# Designing an antibody against L-dopachrome isomerase

The target is L-dopachrome isomerase from Desulfovibrionaceae, whose residues carry no prefix here: MPFIKVETNVRVRDVAGSTKRLSELAAELLDKPEIYVLAVLEPEKSLIFGGTPDPAAYVTLDSIRLPEDRIPKFSAAVCAFLEKEYSIPGNRVYIAFSDIMPHRFGWDGRTF

The starting antibody Fv, numbered sequentially along its heavy (H:) and light (L:) chains, is: VH: EVQLQQSGTVLARPGASVKMSCEASGYDFTRASIHWVKQRPGQGLEWIGAINLFIDETSYIQKFKGKAKLTAVTSTTSVYMELSSLTNEDSAVYYCTLRGYNSGFAYWGQGTLVTVSA VL: EIVLTQSPVTLSVTPGDSVSLSCRASRDDFGVLHWFQQTSHESPRLLIKYASTLMSGIPSRFSGSGSGTDFTLSINSVETEDFGMYFCQQLLDASATFGGGTKLEIK

Backbone model:
Amino acid sequence: MPFIKVETNVRVRDVAGSTKRLSELAAELLDKPEIYVLAVLEPEKSLIFGGTPDPAAYVTLDSIRLPEDRIPKFSAAVCAFLEKEYSIPGNRVYIAFSDIMPHRFGWDGRTF
Amino acid sequence: EVQLQQSGTVLARPGASVKMSCEASGYDFTRASIHWVKQRPGQGLEWIGAINLFIDETSYIQKFKGKAKLTAVTSTTSVYMELSSLTNEDSAVYYCTLRGYNSGFAYWGQGTLVTVSA
Amino acid sequence: EIVLTQSPVTLSVTPGDSVSLSCRASRDDFGVLHWFQQTSHESPRLLIKYASTLMSGIPSRFSGSGSGTDFTLSINSVETEDFGMYFCQQLLDASATFGGGTKLEIK
Repeated sequence: MPFIKVETNVRVRDVAGSTKRLSELAAELLDKPEIYVLAVLEPEKSLIFGGTPDPAAYVTLDSIRLPEDRIPKFSAAVCAFLEKEYSIPGNRVYIAFSDIMPHRFGWDGRTF
Repeated sequence: EVQLQQSGTVLARPGASVKMSCEASGYDFTRASIHWVKQRPGQGLEWIGAINLFIDETSYIQKFKGKAKLTAVTSTTSVYMELSSLTNEDSAVYYCTLRGYNSGFAYWGQGTLVTVSA
Repeated sequence: EIVLTQSPVTLSVTPGDSVSLSCRASRDDFGVLHWFQQTSHESPRLLIKYASTLMSGIPSRFSGSGSGTDFTLSINSVETEDFGMYFCQQLLDASATFGGGTKLEIK
């Protein structure tokens, strides 16, 4: 039940393919079926990080039952992905992780 | 193309340990999870645990915590399971299987038979 | 903890018969359900993923249906190679649970 969103000032040539790989990343990191993953890629955003418009990103990763003890490894994997895919250095990436309570996460007209 | 080759039959005594292998090929070893399943003779399938090779993390069902230990060696694309403090209850076939996040458990090793006897 | 109950435990049929195998979950935990076939002394084979999606290379006489807590595997016109064990599996997060199995045997 992951939601992952990347907001970046970088231009992305193959948005559809890149969004698919982002969806796969979330499934692999969280050990969840990709059928429950919602991935969003928002390229070409107006971003300033540390006073400069150099490549940067803000990432949101939300899920039910997010394993707290694994978050540092998730952060490292997301940063490695962004560096490989978009040439964004990890020190210009913020990631917000949220463990969503199932009764507060809606899907198909109900909650988990 | 995807193949999981498991190590051969093990004969062991009670109280010993055994380490079995699952060698993988035909996919990106670092972007998948390998799961282990126990099947005693004439019995159903029992999930033991998994190793997520992308983030190098393991998960076990409570029954197997402290009993089973999963490790991996990337250079040989191999996953290992060590079973400790063997008893007759550990006599079983042990399968490794690859979890596809879009395909389920489509690929299985051939199984490793462990026999524990005095 | 989720329990998968398969019925019947044993199903004896003649080749050519059509059959349905049941898998019932003790609750709906939003896990995904898979069906496996296991013939004697071989590894399990994935037949159907996500309750109803037939795997590549599996004969069209196999089908799956159901959602929530009640799931069915159907075999239209059983062939001699179909005899063996059938397991349902529910996968949630990193862990999995198997049903106890249904044995399909020749009458």

All structures and binding outcomes here are computed predictions, not measurements.

## The heavy chain and the target's acidic patch

What happens with histidine in place of H:Tyr101 and lysine in place of H:Asn102? The tyrosine lies against Ala27, Glu28 and Asp31 and hydrogen-bonds to Asp31 and the Glu34 backbone, while the asparagine bonds to Glu34. Predicted affinity increases, and this mutant becomes the template. The histidine keeps the backbone bond and adds another to Glu34. The lysine only grazes Glu24 and Glu34, but its charge may suit these acidic surroundings.

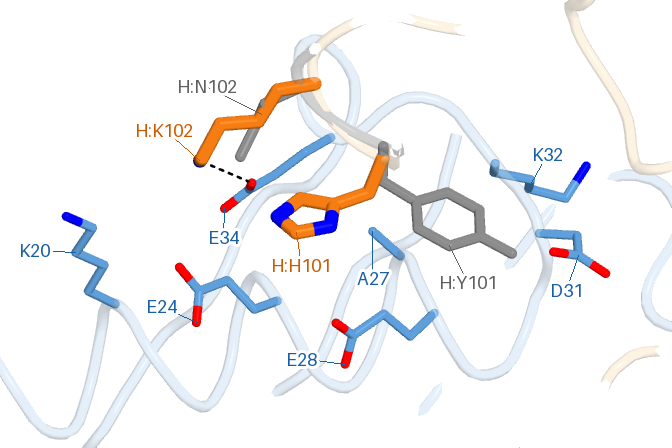
Histidine at H:101 and lysine at H:102 near Glu24, Asp31 and Glu34, with old side chains gray, new ones orange and target residues blue. The close-ups each come from a single predicted structure, whose polar contacts are dashed; some don't hold up in repeat predictions, and the text doesn't count them.

How about valine in place of H:Leu53 and arginine in place of H:Phe54? The leucine has no steady contact, and the phenylalanine rests against Leu25, Glu28, Leu29 and Ala77. Predicted affinity increases, so both mutations are kept. The arginine forms a salt bridge with Glu28, and H:Arg31 gains one with Glu24. Charge pairing may outweigh the lost hydrophobic contact, though the valine could contribute indirectly.

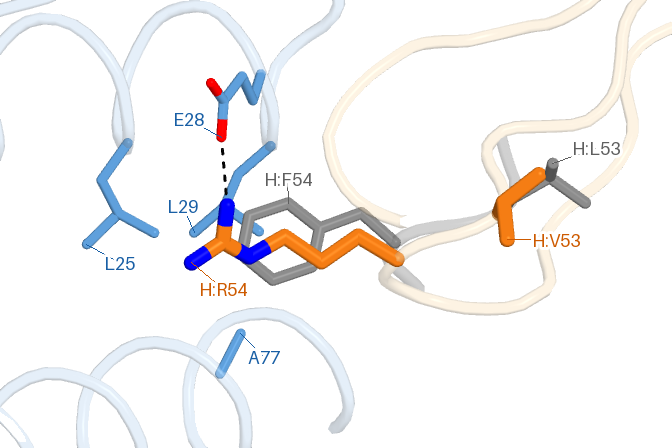
Valine at H:53 and arginine at H:54 beside Leu25, Glu28 and Leu29.

What of tyrosine in place of H:His101, with leucine in place of L:Ala94? In this template the histidine only brushes Ala27, Glu28 and Glu34, and the alanine touches Asp31. Predicted affinity decreases, and the template stays. The leucine still meets Asp31, but the tyrosine finds no steady partner. Salt bridges from H:Lys102 to Glu24 and L:Asp93 to Lys32 disappear, which may explain the drop.

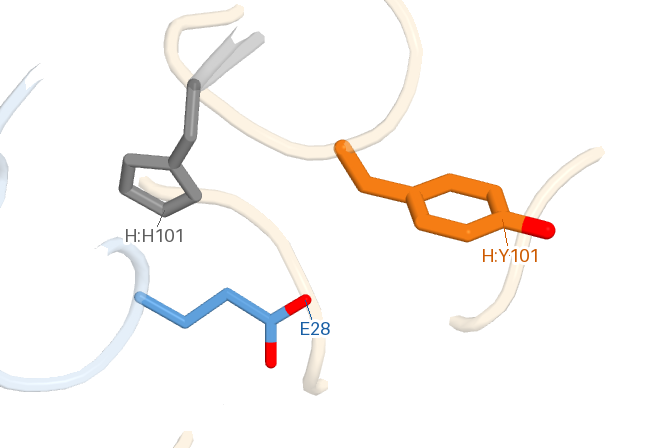
Tyrosine at H:101 near Glu28, with the old binder superimposed on the new pose.

## Around Asp31 and Tyr36

How does the template respond to tyrosine in place of H:Asn52, phenylalanine in place of H:Ile55, glycine in place of L:Asp28 and arginine in place of L:Phe30? The asparagine hydrogen-bonds to Asp31 and the Glu28 backbone, and the isoleucine touches Lys73 and Phe74. The aspartate pairs with Arg110, while L:Phe30 nestles against Trp107, Arg110 and Phe112 and bonds to Tyr36 through its backbone. Predicted affinity decreases sharply, and the mutant is dropped. No reliable pose emerges, so the loss cannot be traced to one mutation.

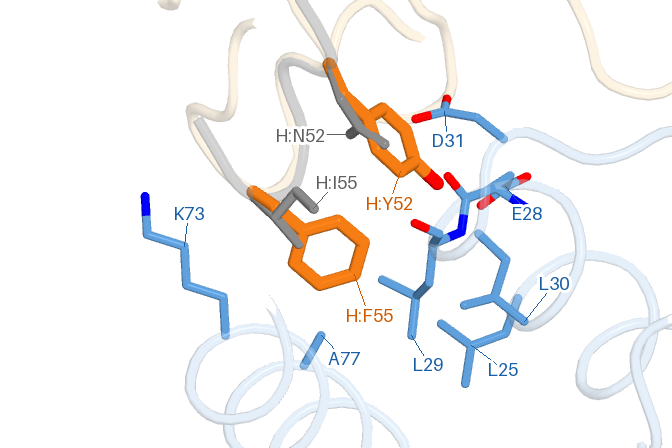
Tyrosine at H:52 and phenylalanine at H:55 near Glu28, Asp31 and Lys73, with the mutant superimposed on the earlier pose.

What if tyrosine in place of H:His101 and leucine in place of L:Ala94 come with asparagine in place of H:Gly100 and leucine in place of H:Phe105? The histidine skims the acidic patch, the alanine meets Asp31, and the other two make no steady contact. This time predicted affinity increases, giving a new template. The tyrosine regains all its original contacts, and L:Leu94 reaches Arg70 as well as Asp31. H:Asn100 and H:Leu105 stay off the target, yet they alone distinguish this from the earlier tyrosine mutant, so one or both probably help position the loop.

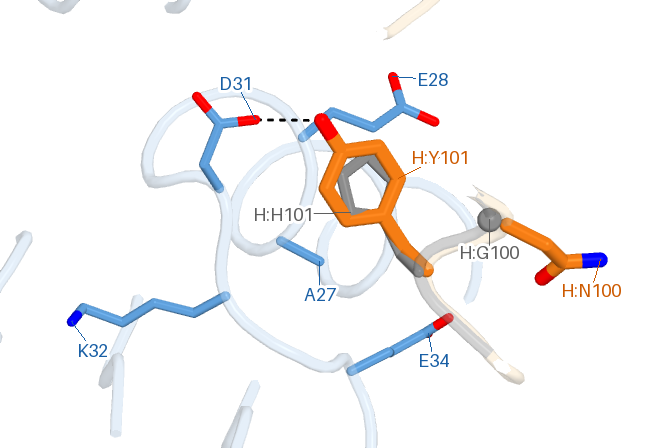
Asparagine at H:100 and tyrosine at H:101 beside Ala27, Glu28, Asp31 and Glu34.

What follows from arginine in place of H:Asn52 and serine in place of L:Phe30? The asparagine bonds to Glu28 and Asp31, and the phenylalanine touches Met1, Tyr36, Arg110 and Phe112. There is a large decrease in predicted affinity, and neither mutation is kept. Again the pose is uncertain. A bulky residue may not fit at H:52, or L:30 may need its ring, or both.

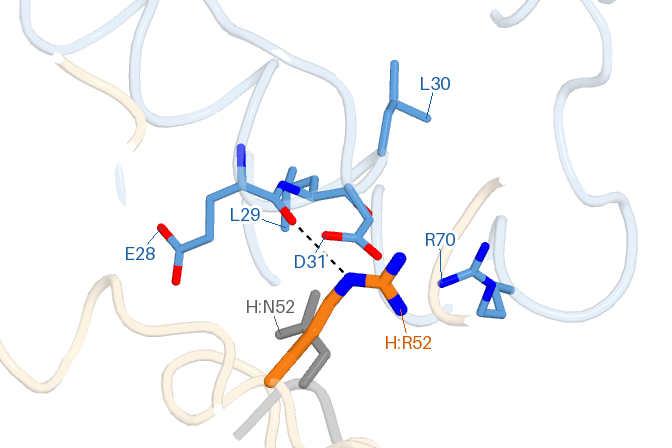
Arginine at H:52 near Glu28, Asp31 and Arg70.

## The basic residues and the loop around Glu34

What comes of proline in place of H:Glu57 and glutamate in place of L:Asp93? H:Glu57 forms salt bridges with Arg70 and Lys73, though it sits near the like-charged Asp69, and L:Asp93 pairs with Lys32 and Arg65. Predicted affinity decreases steeply, so the template stands. The proline merely touches Arg70, and the backbone bonds from H:Asp56 to Lys73 and H:Thr58 to Arg70 vanish. The longer glutamate at L:93 finds no partner, suggesting that reach matters as well as charge.

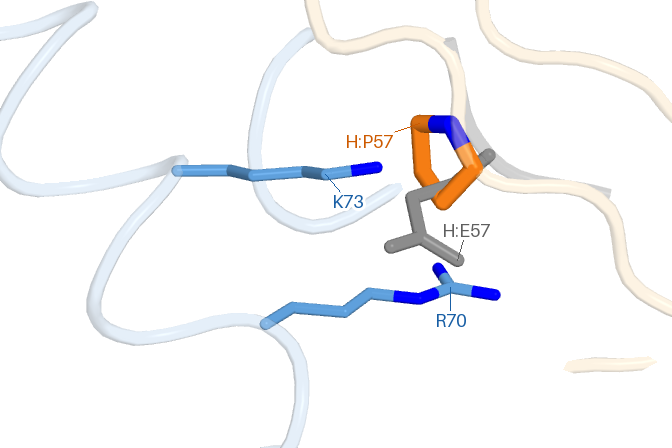
Proline at H:57 beside Arg70 and Lys73.

And lysine in place of H:Tyr101, threonine in place of H:Lys102, leucine in place of L:Phe30 and methionine in place of L:Val32? The tyrosine bonds to Asp31, H:Lys102 pairs with Glu34, the phenylalanine spans Met1, Tyr36, Arg110 and Phe112, and the valine touches Pro33 and Tyr36. The decrease in predicted affinity is large, and the mutant is discarded. The new lysine pairs with Glu28 and the methionine adds Ile35. However, position H:101 loses Asp31, the threonine hardly reaches Glu34, and the leucine keeps only Phe112 and the backbone bond to Tyr36. These losses probably add up.

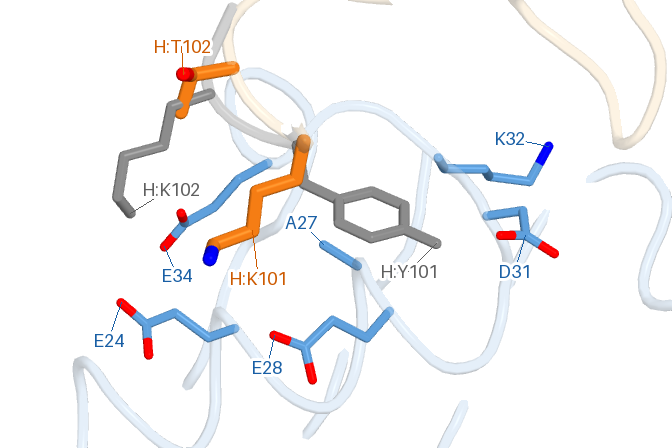
Lysine at H:101 and threonine at H:102 near Glu24, Glu28 and Glu34.

Does anything change with asparagine in place of H:Lys102 and phenylalanine in place of L:Leu92? The lysine pairs with Glu34, and the leucine touches Met1 and Pro33. Predicted affinity holds about level, and the template is retained. A hydrogen bond to Glu34 replaces the salt bridge, while the ring trades Pro33 for Tyr36 and Arg65. Both look like even exchanges.

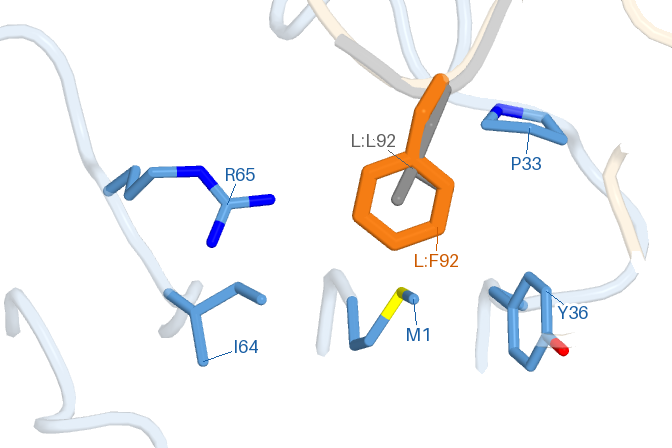
Phenylalanine at L:92 among Met1, Pro33, Tyr36 and Arg65.

## The heavy-chain arginines and the third loops

What is the effect of proline in place of H:Arg31 and threonine in place of H:Arg99? The first arginine pairs with Glu24 and Glu28, and the second hydrogen-bonds to the Asp31 backbone. Predicted affinity decreases, leaving the template as it was. The proline touches Glu28 but cannot form salt bridges, and the threonine has no steady contact. Removing positive charge from this acidic face is a likely cause.

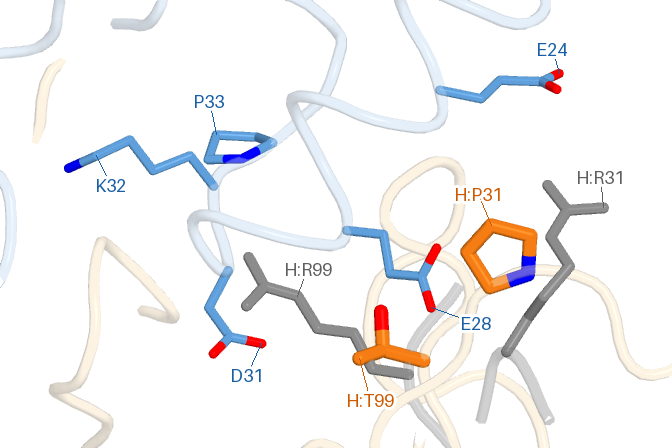
Proline at H:31 and threonine at H:99 near Glu24, Glu28 and Asp31.

What about asparagine in place of H:Lys102 with serine in place of L:Leu94? The lysine engages Glu34, and the leucine lies against Asp31 and Arg70. Predicted affinity is essentially unchanged, as is the template. The asparagine again bonds to Glu34, and the serine keeps Asp31 but loses Arg70, a contact that therefore seems dispensable.

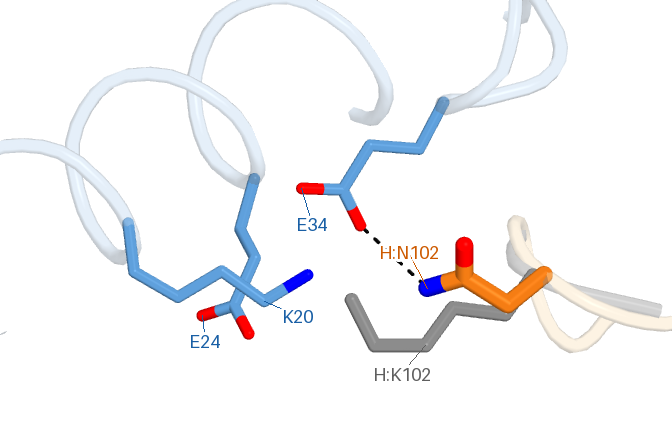
Asparagine at H:102 near Lys20, Glu24 and Glu34.

What results from serine in place of H:Thr30, valine in place of H:Arg99, glycine in place of H:Asn100 and glutamine in place of L:Leu91? The arginine bonds to the Asp31 backbone, the leucine grazes Pro33, and the others lack steady contacts. A decrease in predicted affinity rules this mutant out. The glutamine still grazes Pro33, but the arginine's bond is gone, as is the backbone bond between H:Tyr101 and Glu34. That fits the idea that residues beside the tyrosine help position it.

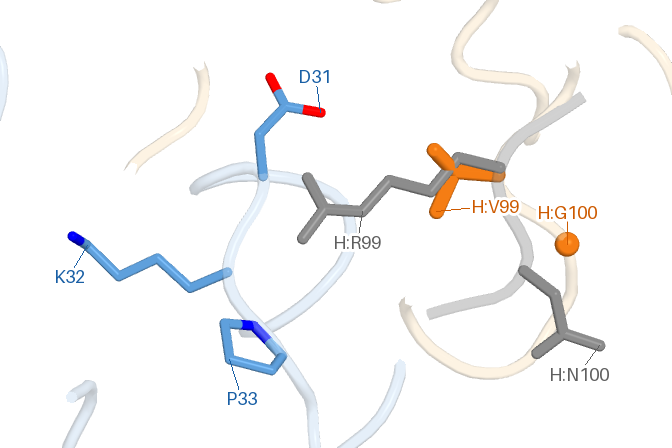
Valine at H:99 and glycine at H:100 near Asp31, Lys32 and Pro33.

How do phenylalanine in place of L:Leu92 and isoleucine in place of L:Leu94 fare? The first leucine touches Met1 and Pro33, the second Asp31 and Arg70. Predicted affinity barely moves, and neither is adopted. The ring meets Met1, Ile64 and Arg65, while the isoleucine keeps only Asp31. Both sites seem to allow some variety.

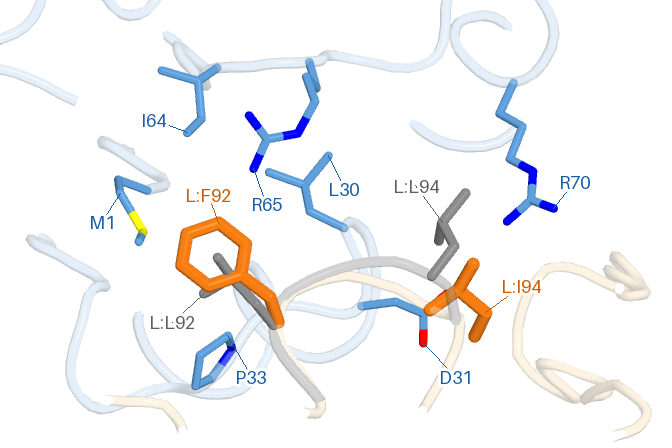
Phenylalanine at L:92 and isoleucine at L:94 near Met1, Asp31, Ile64 and Arg65.

What happens with lysine in place of H:Tyr101 and tyrosine in place of L:Leu92? H:Tyr101 covers Ala27, Glu28 and Asp31, and the leucine meets Met1 and Pro33. Predicted affinity decreases, so the template remains. The new tyrosine makes the contacts that phenylalanine just made there, which casts suspicion on the lysine. It keeps the Glu34 backbone bond and pairs with Glu28, but gives up Asp31.

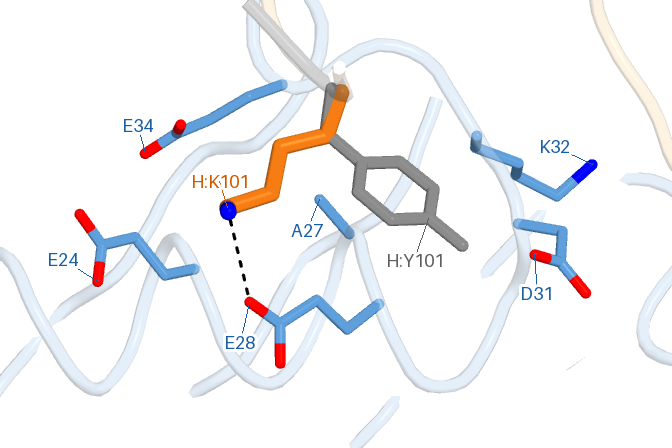
Lysine at H:101 beside Ala27, Glu28, Asp31 and Glu34.

What about asparagine in place of H:Arg99 and proline in place of H:Ala106? The arginine bonds to the Asp31 backbone, and the alanine has no steady contact. Predicted affinity stays about the same, and the template is kept. Neither new residue engages the target, so the arginine's bond appears expendable. The earlier decreases with threonine or valine here may reflect their branched shape or the accompanying mutations.

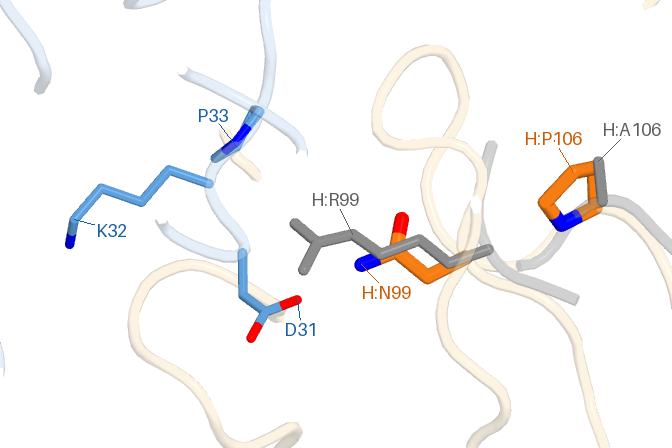
Asparagine at H:99 and proline at H:106, with Asp31, Lys32 and Pro33.

What comes of methionine in place of H:Tyr101, threonine in place of both L:Asp28 and L:Leu92, and tryptophan in place of L:Leu94? The tyrosine bonds to Asp31, the aspartate pairs with Arg110, and the leucines touch Met1, Pro33, Asp31 and Arg70 between them. Predicted affinity decreases, and the mutant is set aside. The methionine covers the same surface without the hydrogen bond to Asp31, the Arg110 salt bridge goes, and L:Thr92 and L:Trp94 make only glancing contact. A new salt bridge from L:Asp29 to Arg65 apparently cannot compensate.

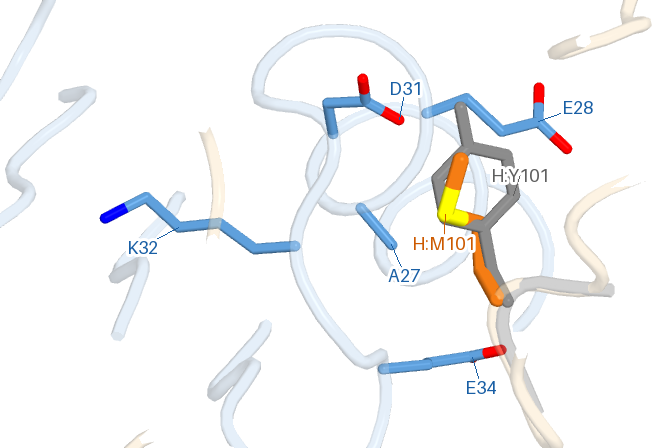
Methionine at H:101 against Ala27, Glu28 and Asp31.

## The whole interface

The best design carries H:Val53, H:Arg54, H:Asn100, H:Lys102, H:Leu105 and L:Leu94, with H:Tyr101 restored. Its modelled interface is confident, and its predicted affinity is far above that of the start.

Its sequence is: VH: EVQLQQSGTVLARPGASVKMSCEASGYDFTRASIHWVKQRPGQGLEWIGAINVRIDETSYIQKFKGKAKLTAVTSTTSVYMELSSLTNEDSAVYYCTLRNYKSGLAYWGQGTLVTVSA VL: EIVLTQSPVTLSVTPGDSVSLSCRASRDDFGVLHWFQQTSHESPRLLIKYASTLMSGIPSRFSGSGSGTDFTLSINSVETEDFGMYFCQQLLDLSATFGGGTKLEIK

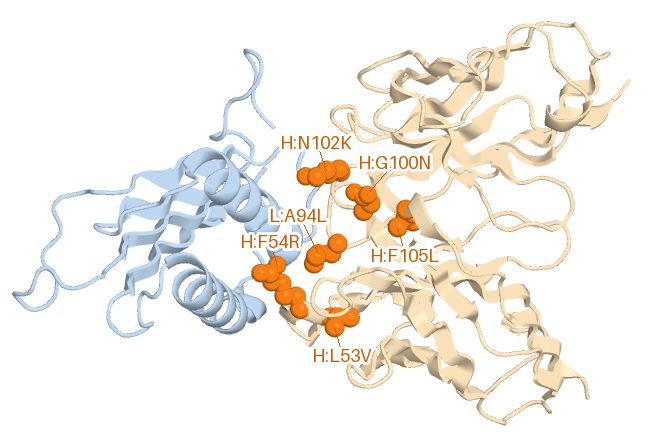
The final complex, with the target pale blue, the binder pale orange and side chains that differ from the start as orange spheres.

The predictions favor matching the target's charged patches. Arginines at H:31 and H:54 suit Glu24 and Glu28, and lysine or asparagine at H:102 suits Glu34. Glutamate at H:57 pairs with Arg70 and Lys73, while aspartates at L:93 and L:28 serve Lys32, Arg65 and Arg110.

They also favor hydrogen bonds to Asp31 from a compact asparagine at H:52 and a tyrosine at H:101, the latter supported by H:Asn100, H:Leu105 or both. Phenylalanine at L:30 suits the surface around Tyr36 and Phe112, whereas L:92 and L:94 allow more choice.

The changes to avoid, though all were tested alongside others, are bulk at H:52, proline at H:31 or H:57, lysine at H:101, a longer acid at L:93 and loss of the ring at L:30.